The target is small ribosomal subunit protein bS20 from Synechococcus sp., a helical RNA-binding component of the bacterial ribosome. The site is a largely helical surface that mixes nonpolar and charged side chains, and the binder is a 122-residue nanobody.

Target sequence: MANNKSSKKRVEIGERNRLQNKAYKSALRTLMKRCFTACSAYIEAPGDEAKTTLTTSLNAAFSKIDKAVKRGVMHRNAGAHQKSRLSIAVKRAIEPSVS

Starting nanobody: QVQLQESGGGLVQAGGSLRLSCAASGNLSRVYAMGWYRQAPGKEREFVAGIRNDGKTNYADSVKGRFTISRDNAKNTVYLQMNSLKPEDTAVYYCAVVKYDEYDPYIFYRYWGQGTQVTVSS

Predicted structure:
């Protein structure tokens, strides 16, 4: 039943795509966590070095999200949501808020 | 929401010491850190010292070794011991509290006191 070359090739392509998507999502989670950690570090001890680390990590996470959307690993709406989440966290860490 | 009252400012000669206090009241849930900032005339507000809810302290390079931040959890009060004061330490000192958001722990809010003047004469 599932012995033809077309069926076997389809199984192999599916497994490669699954592994690539898993690696992408894992890398994205790491970059997002790095950015959130940099936000906490900045709010604890503001300074130029901490701000550079924060902005560098934000840019890295944005780049990875854009690539994930381009590759079809992530829907455009999900990408926009995660970017918004990161942007809000960075804004609150850098800018004072008044209640 | 959060109310902060600084005290302990004043006029002191260079080389002298002052101890600032900041009493926090109101909604103190989800406090992440408390600290001190300062603002000299014509300059931006800058970080001086901070203490996390777990006790870790951080200091600006310009005050390391001269200033010490501490906390009394029973009184919700943070202190700044300022030793070896210099004319460049002259500023309004503001207490700050950092809280994290109720729903997203990666979102922070910073609340300010009204400030206390510290003047260091040469």
């Amino acid at each position: 039943m599932a012995n033809n070359k077309s069926s076997k090739k389809r199984v192999e392509i599916g497994e490669r795509n699954r592994l690539q998507n898993k690696a992408y999502k894992s890398a994205l989670r790491t970059l997002m966590k790095r950015c959130f950690t940099a936000c906490s570090a900045y709010i604890e001890a503001p300074g130029d070095e901490a701000k550079t680390t924060l902005t560098t990590s934000l840019n890295a996470a944005f780049s990875k999200i854009d690539k994930a959307v381009k590759r079809g690993v992530m829907h455009r709406n999900a990408g926009a949501h995660q970017k918004s989440r990161l942007s809000i966290a960075v804004k609150r860490a850098i800018e004072p808020s008044v209640s | 929401q959060v109310q902060l009252q600084e005290s302990g400012g004043g006029l002191v000669q260079a080389g002298g010491s002052l101890r600032l206090s900041c009493a926090a009241s109101g909604n103190l849930s989800r406090v992440y850190a408390m600290g001190w900032y300062r603002q000299a005339p014509g300059k931006e507000r800058e970080f001086v010292a901070g203490i996390r809810n777990d006790g870790k302290t951080n200091y600006a390079d310009s005050v390391k070794g001269r200033f010490t931040i501490s906390r009394d959890n029973a009184k919700n009060t943070v202190y700044l011991q300022m030793n070896s004061l210099k004319p460049e330490d002259t500023a309004v000192y503001y207490c700050a509290v950092v809280k994290y958001d109720e729903y997203d722990p990666y979102i922070f809010y910073r609340y300010w006191g009204q400030g206390t003047q510290v003047t260091v004469s040469s």

All structures and binding effects here come from computer models and their evaluation, not from experiment. Residues are numbered sequentially along each chain rather than by an antibody scheme. Each variant is compared with the parent sequence, meaning the best design up to that point.

The first variant changes arginine 110 to glycine in the binder's CDR3, where the arginine hydrogen-bonds to the backbone of target Ala93. Predicted affinity is much lower, and the substitution is dropped. The variant cannot be placed reliably on the target, so its contacts are unknown. Losing the side chain and making the loop more flexible could both contribute.

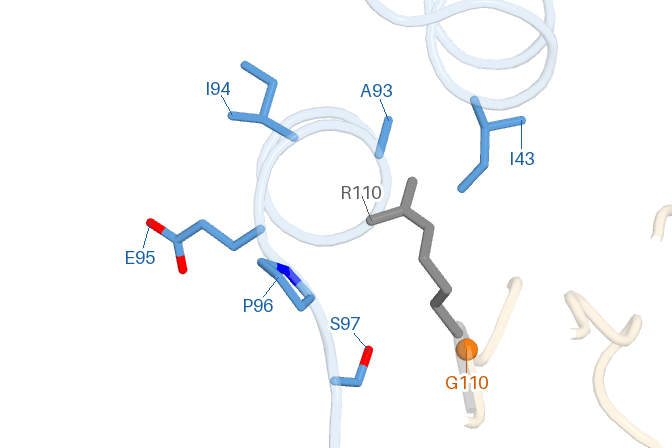
Arginine 110 to glycine, overlaid on the parent's pose near target Ala93, Glu95 and Pro96, with the old side chain gray, the new residue orange and target residues blue. Only one of the repeated predictions is pictured each time, with dashes for its possible hydrogen bonds; the text follows the consensus of the predictions, so the two can differ.

Also in CDR3, tyrosine 106 to glycine removes a ring that rests against target Phe36. This variant is predicted to bind more weakly. Its pose is also uncertain, but a plausible cost is the loss of aromatic packing, which glycine cannot supply.

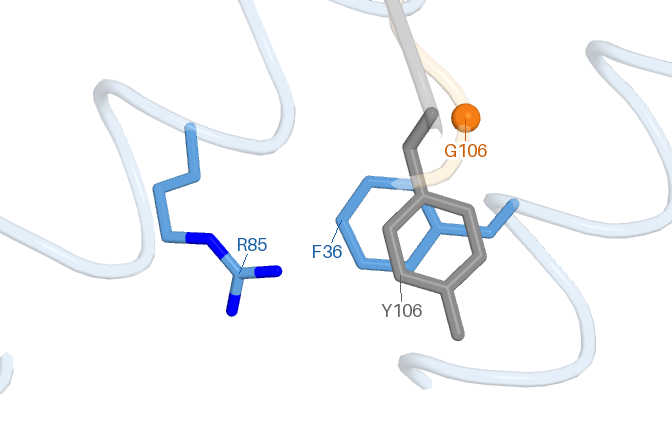
Tyrosine 106 to glycine, with target Phe36 and Arg85.

In CDR1, alanine 33 to methionine lengthens a side chain that has no lasting contact with the target. Predicted affinity is higher, and Met33 enters the parent sequence. The methionine reaches target Ile43 and Glu44, probably filling space that alanine leaves empty. Binder Arg110 also gains hydrogen bonds to the backbone of target Arg92 and Glu95, while binder Phe47 loses touch with target Ala45.

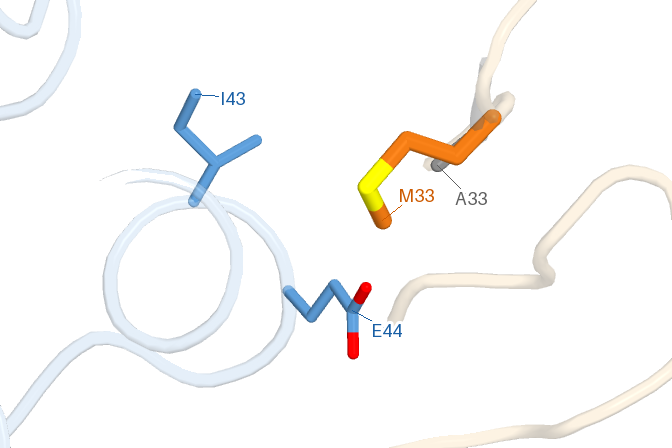
Alanine 33 to methionine, with target Ile43 and Glu44.

Arginine 110 to leucine replaces the residue that now bonds to the target backbone at Arg92, Ala93 and Glu95. The substitution is predicted to weaken binding greatly, and Arg110 stays. No dependable pose emerges. Leucine is shorter and has no side-chain hydrogen-bond donor, so nonpolar character alone seems insufficient here.

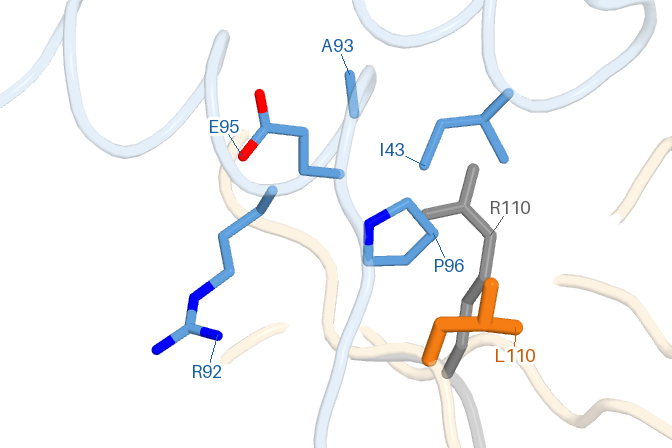
Arginine 110 to leucine, with target Ile43, Arg92, Ala93, Glu95 and Pro96.

Tyrosine 32 to glutamate alters a CDR1 residue that both lies against target Glu44 and hydrogen-bonds to it. The variant is predicted to bind far more weakly. Glu32 finds no stable partner, and other packing is lost, including that of binder Ile107 on target Ile88, although binder Phe108 gains contact with target Arg92. The likely problem is that a ring with a hydrogen-bond donor gives way to a negative charge beside another negative charge.

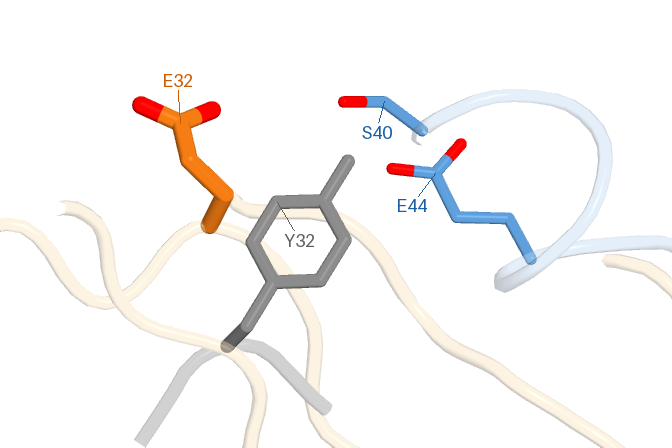
Tyrosine 32 to glutamate, with target Ser40 and Glu44.

Back in CDR3, tyrosine 109 to threonine shrinks a residue that leans on target Arg92. This is predicted to strengthen binding, and Thr109 is carried forward alongside Met33. The threonine hydrogen-bonds to Arg92, suggesting that a compact polar partner suits this arginine better than the large ring. The gain comes even though binder Asn58 loses contact with target Ala45 and binder Arg110 loses its bond to target Glu95.

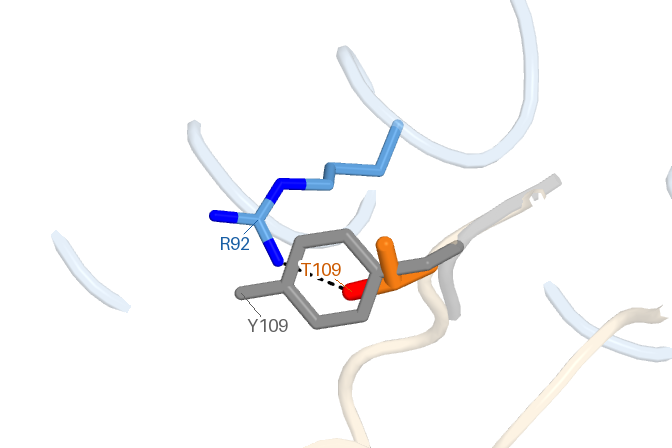
Tyrosine 109 to threonine, with target Arg92.

The next variant combines aspartate 101 to serine with aspartate 104 to glycine, both in CDR3. Asp101 only grazes target Arg92, whereas Asp104 packs against target Arg85 and forms a salt bridge with it. Predicted affinity is lower, so neither substitution is kept. Neither new residue holds a contact with the target. Removing two negative charges near arginines probably costs attraction, but this variant cannot apportion the loss.

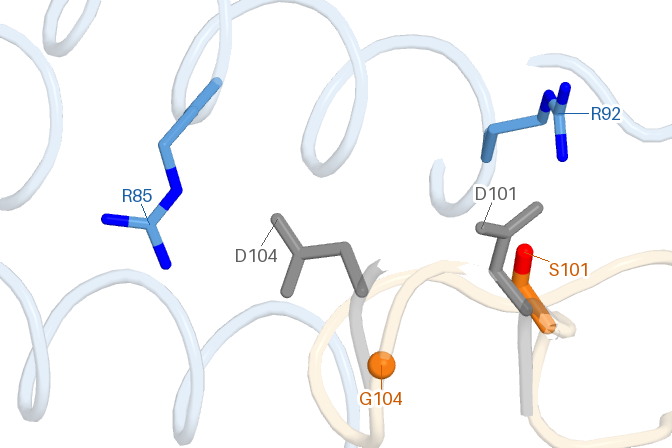
Aspartate 101 to serine and aspartate 104 to glycine, with target Arg85 and Arg92.

Another pair joins threonine 57 to isoleucine in CDR2 with arginine 110 to tryptophan. Thr57 has no regular target contact, while Arg110 bonds to the backbone of target Arg92 and Ala93. The variant is predicted to bind more tightly, and both substitutions join the parent sequence.

Ile57 remains off the interface. Trp110 packs against target Ile43, Glu95 and Pro96 and keeps a hydrogen bond to the Arg92 backbone. Elsewhere, binder Tyr37 meets target Pro96, binder Arg45 hydrogen-bonds to target Ser99, and binder Lys56 forms a salt bridge with target Glu44, which Met33 no longer touches. Like arginine, and unlike glycine or leucine, tryptophan offers both reach and a side-chain donor, and it adds a broad packing surface. That could explain the gain, but an indirect contribution from Ile57 cannot be excluded.

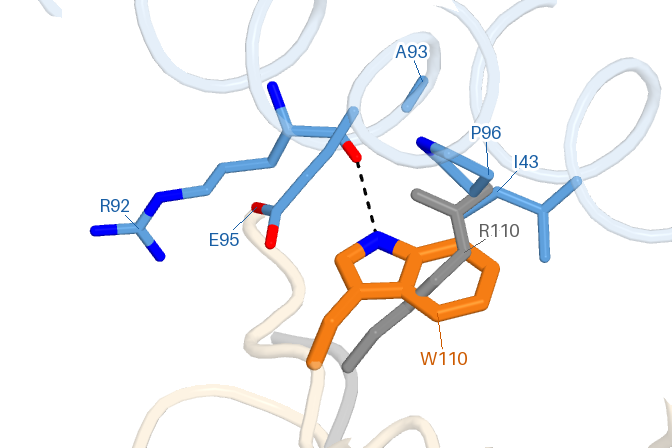
Arginine 110 to tryptophan, with target Ile43, Arg92, Ala93, Glu95 and Pro96.

Tyrosine 32 to phenylalanine is then combined with phenylalanine 108 to tryptophan. Tyr32 packs and hydrogen-bonds at target Glu44, while Phe108, in CDR3, sits against target Ser40 and Ile43 and bonds to target Arg92 through its own backbone. Together the substitutions are predicted to weaken binding. Phe32 touches Ile43 and Glu44 but has no hydroxyl to bond with, and Trp108 keeps the same partners as before. Three other interactions disappear: binder Arg45 with target Ser99, binder Thr109 with target Arg92, and the packing of binder Asp104 on target Arg85. The missing hydroxyl, the bulkier ring or both may be responsible.

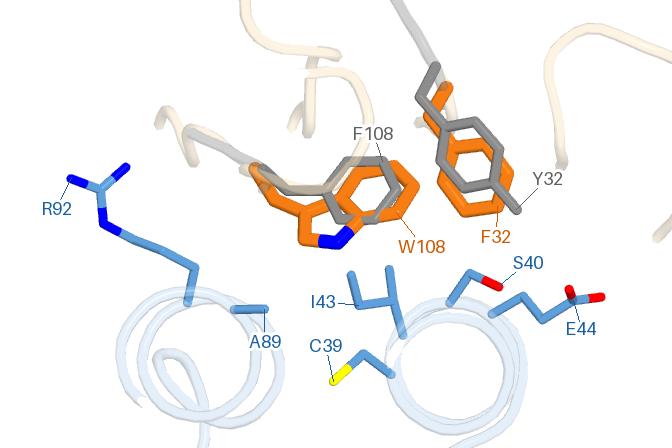
Tyrosine 32 to phenylalanine and phenylalanine 108 to tryptophan, with target Ser40, Ile43, Glu44 and Arg92.

Isoleucine 107 to asparagine changes the CDR3 side chain that nestles against target Ile88, Ala89 and Arg92. Predicted affinity is lower. Asn107 only brushes Ile88 and Arg92, and the same three interactions of binder Arg45, Asp104 and Thr109 are lost, though binder Asn58 regains target Ala45. A polar amide is probably a poor match for this largely nonpolar patch.

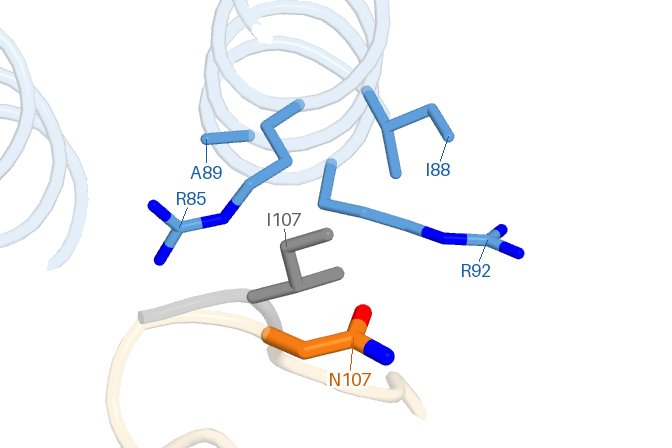
Isoleucine 107 to asparagine, with target Arg85, Ile88, Ala89 and Arg92.

Aspartate 104 to glycine, now on its own, removes the side chain that packs and pairs with target Arg85. The variant is predicted to bind more weakly. Gly104 makes no persistent contact, and no other contact changes. This supports a role for the salt bridge, though glycine may also loosen the loop.

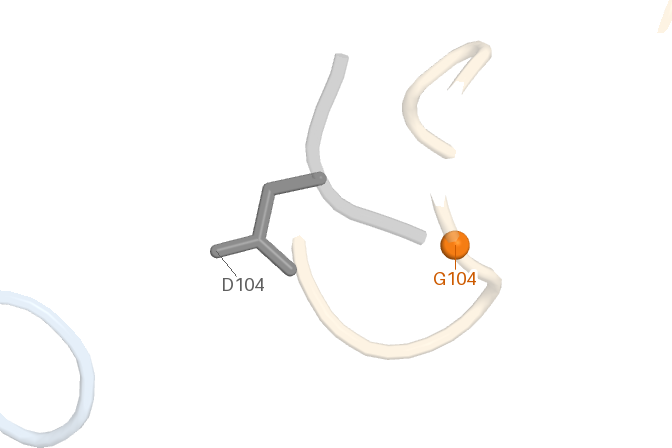
Aspartate 104 to glycine, with the parent overlaid on the variant's pose and no target residue near enough to be drawn.

Phenylalanine 108 to histidine puts a smaller, more polar ring at the position touching target Ser40, Ile43 and Arg92. Predicted affinity is essentially unchanged, and the parent sequence keeps Phe108. His108 retains the Ile43 packing and the backbone bond to Arg92, which may be enough, although its Ser40 contact and the packing of binder Asp104 on target Arg85 are lost.

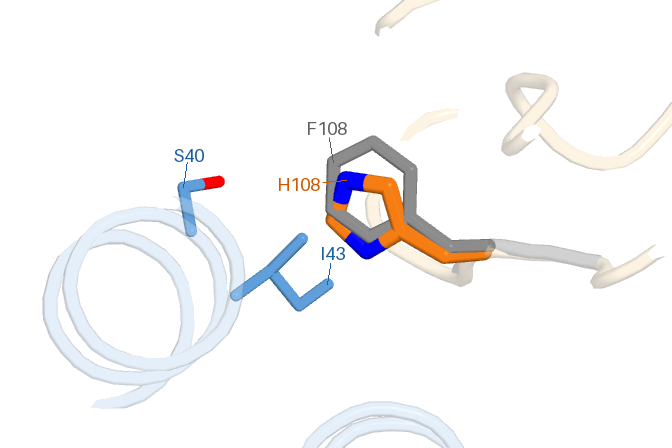
Phenylalanine 108 to histidine, with target Ser40 and Ile43.

Isoleucine 107 to glycine takes away the side chain facing target Ile88, Ala89 and Arg92. This is predicted to weaken binding sharply. Gly107 has no steady hold on the target, and neighbouring Phe108 loses its backbone bond to Arg92. The Arg45 hydrogen bond and Asp104 packing also go, suggesting that the isoleucine helps seat the whole loop.

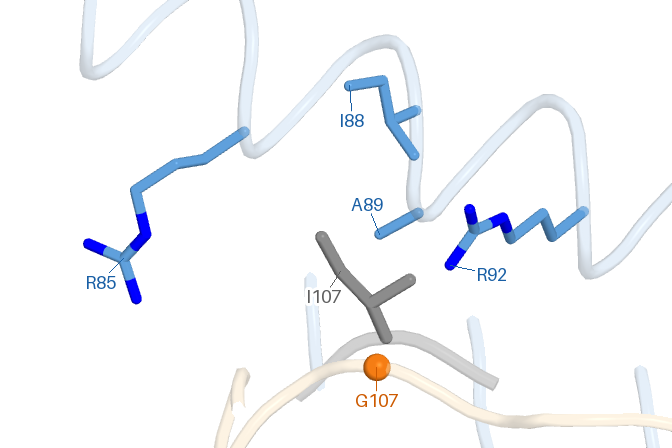
Isoleucine 107 to glycine, with target Arg85, Ile88, Ala89 and Arg92.

Isoleucine 107 to aspartate brings a negative charge to the same patch of target Ile88, Ala89 and Arg92. Predicted affinity is far lower. Asp107 forms a salt bridge with Arg92, but its nonpolar packing is gone, and binder Arg45, Asp104 and Thr109 each lose an interaction. The ion pair apparently cannot compensate for placing a charge against a nonpolar surface.

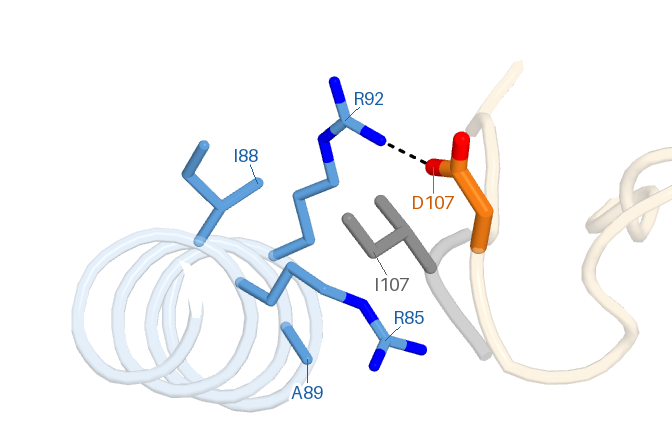
Isoleucine 107 to aspartate, with target Arg85, Ile88, Ala89 and Arg92.

Isoleucine 107 to phenylalanine offers target Ile88, Ala89 and Arg92 a larger nonpolar side chain. The variant is predicted to bind much more weakly. The ring keeps Ile88 and Ala89 but contacts Arg85 in place of Arg92, and binder Arg45, Asp104 and Thr109 again lose interactions. Shape seems to matter as well as hydrophobicity, with the flat ring perhaps displacing the loop.

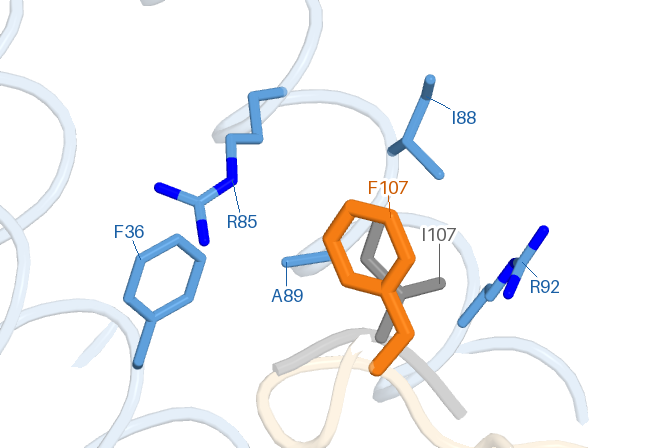
Isoleucine 107 to phenylalanine, with target Phe36, Arg85, Ile88, Ala89 and Arg92.

Phenylalanine 108 to glutamate swaps the ring lying on target Ser40 and Ile43 for an acid. Predicted affinity is lower, and the parent sequence stands. Glu108 hydrogen-bonds to Ser40 and keeps the Ile43 contact and the backbone bond to Arg92. Binder Tyr32 and Ile107 each gain a contact, but binder Tyr37, Arg45 and Lys56 lose theirs with target Pro96, Ser99 and Glu44, respectively. Since histidine is tolerated, the trouble is more likely the charge or the missing ring than polarity itself.

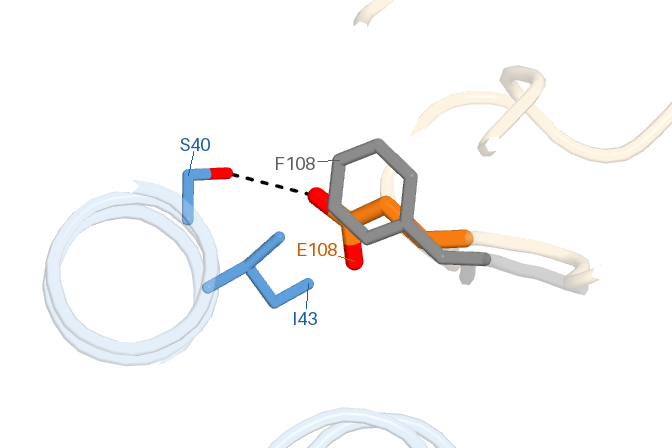
Phenylalanine 108 to glutamate, with target Ser40 and Ile43.

The best design overall carries alanine 33 to methionine, threonine 57 to isoleucine, tyrosine 109 to threonine and arginine 110 to tryptophan. It is predicted to bind far more tightly than the starting nanobody, although confidence in its modelled interface is only moderate.

Final sequence: QVQLQESGGGLVQAGGSLRLSCAASGNLSRVYMMGWYRQAPGKEREFVAGIRNDGKINYADSVKGRFTISRDNAKNTVYLQMNSLKPEDTAVYYCAVVKYDEYDPYIFTWYWGQGTQVTVSS

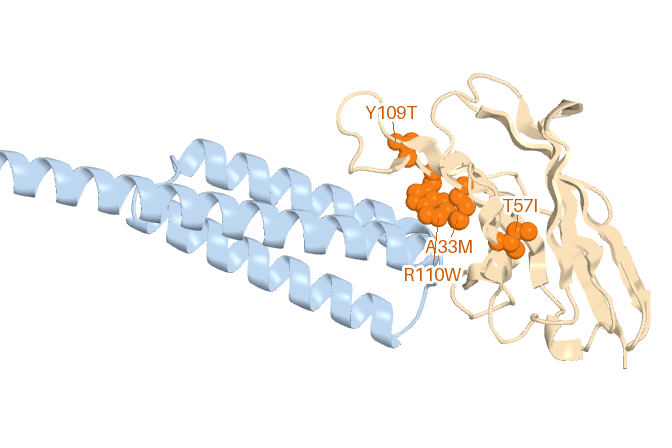
The final complex, with the target pale blue, the binder pale orange and the side chains that differ from the start as orange spheres.

Against this target, the predictions favor a CDR3 with well-fitted packing supported by polar bonds. Binder position 107 prefers isoleucine against target Ile88, Ala89 and Arg92. Position 110 does best with a large side chain able to donate a hydrogen bond, and tryptophan, tested only alongside Ile57, also covers target Ile43 and Pro96. The models further favor tyrosine at 106 for target Phe36, phenylalanine or histidine at 108 for target Ile43, threonine at 109 for target Arg92, and aspartate at 104 for target Arg85. In CDR1, they favor methionine at 33 against Ile43 and tyrosine at 32 against target Glu44, which also pairs with binder Arg52 and Lys56.

The predictions argue against glycine at 104, 106, 107 or 110, leucine at 110, acids at 32, 107 or 108, and an amide or a bulky ring at 107. In these models, a new salt bridge or hydrogen bond does not by itself make up for disturbed packing.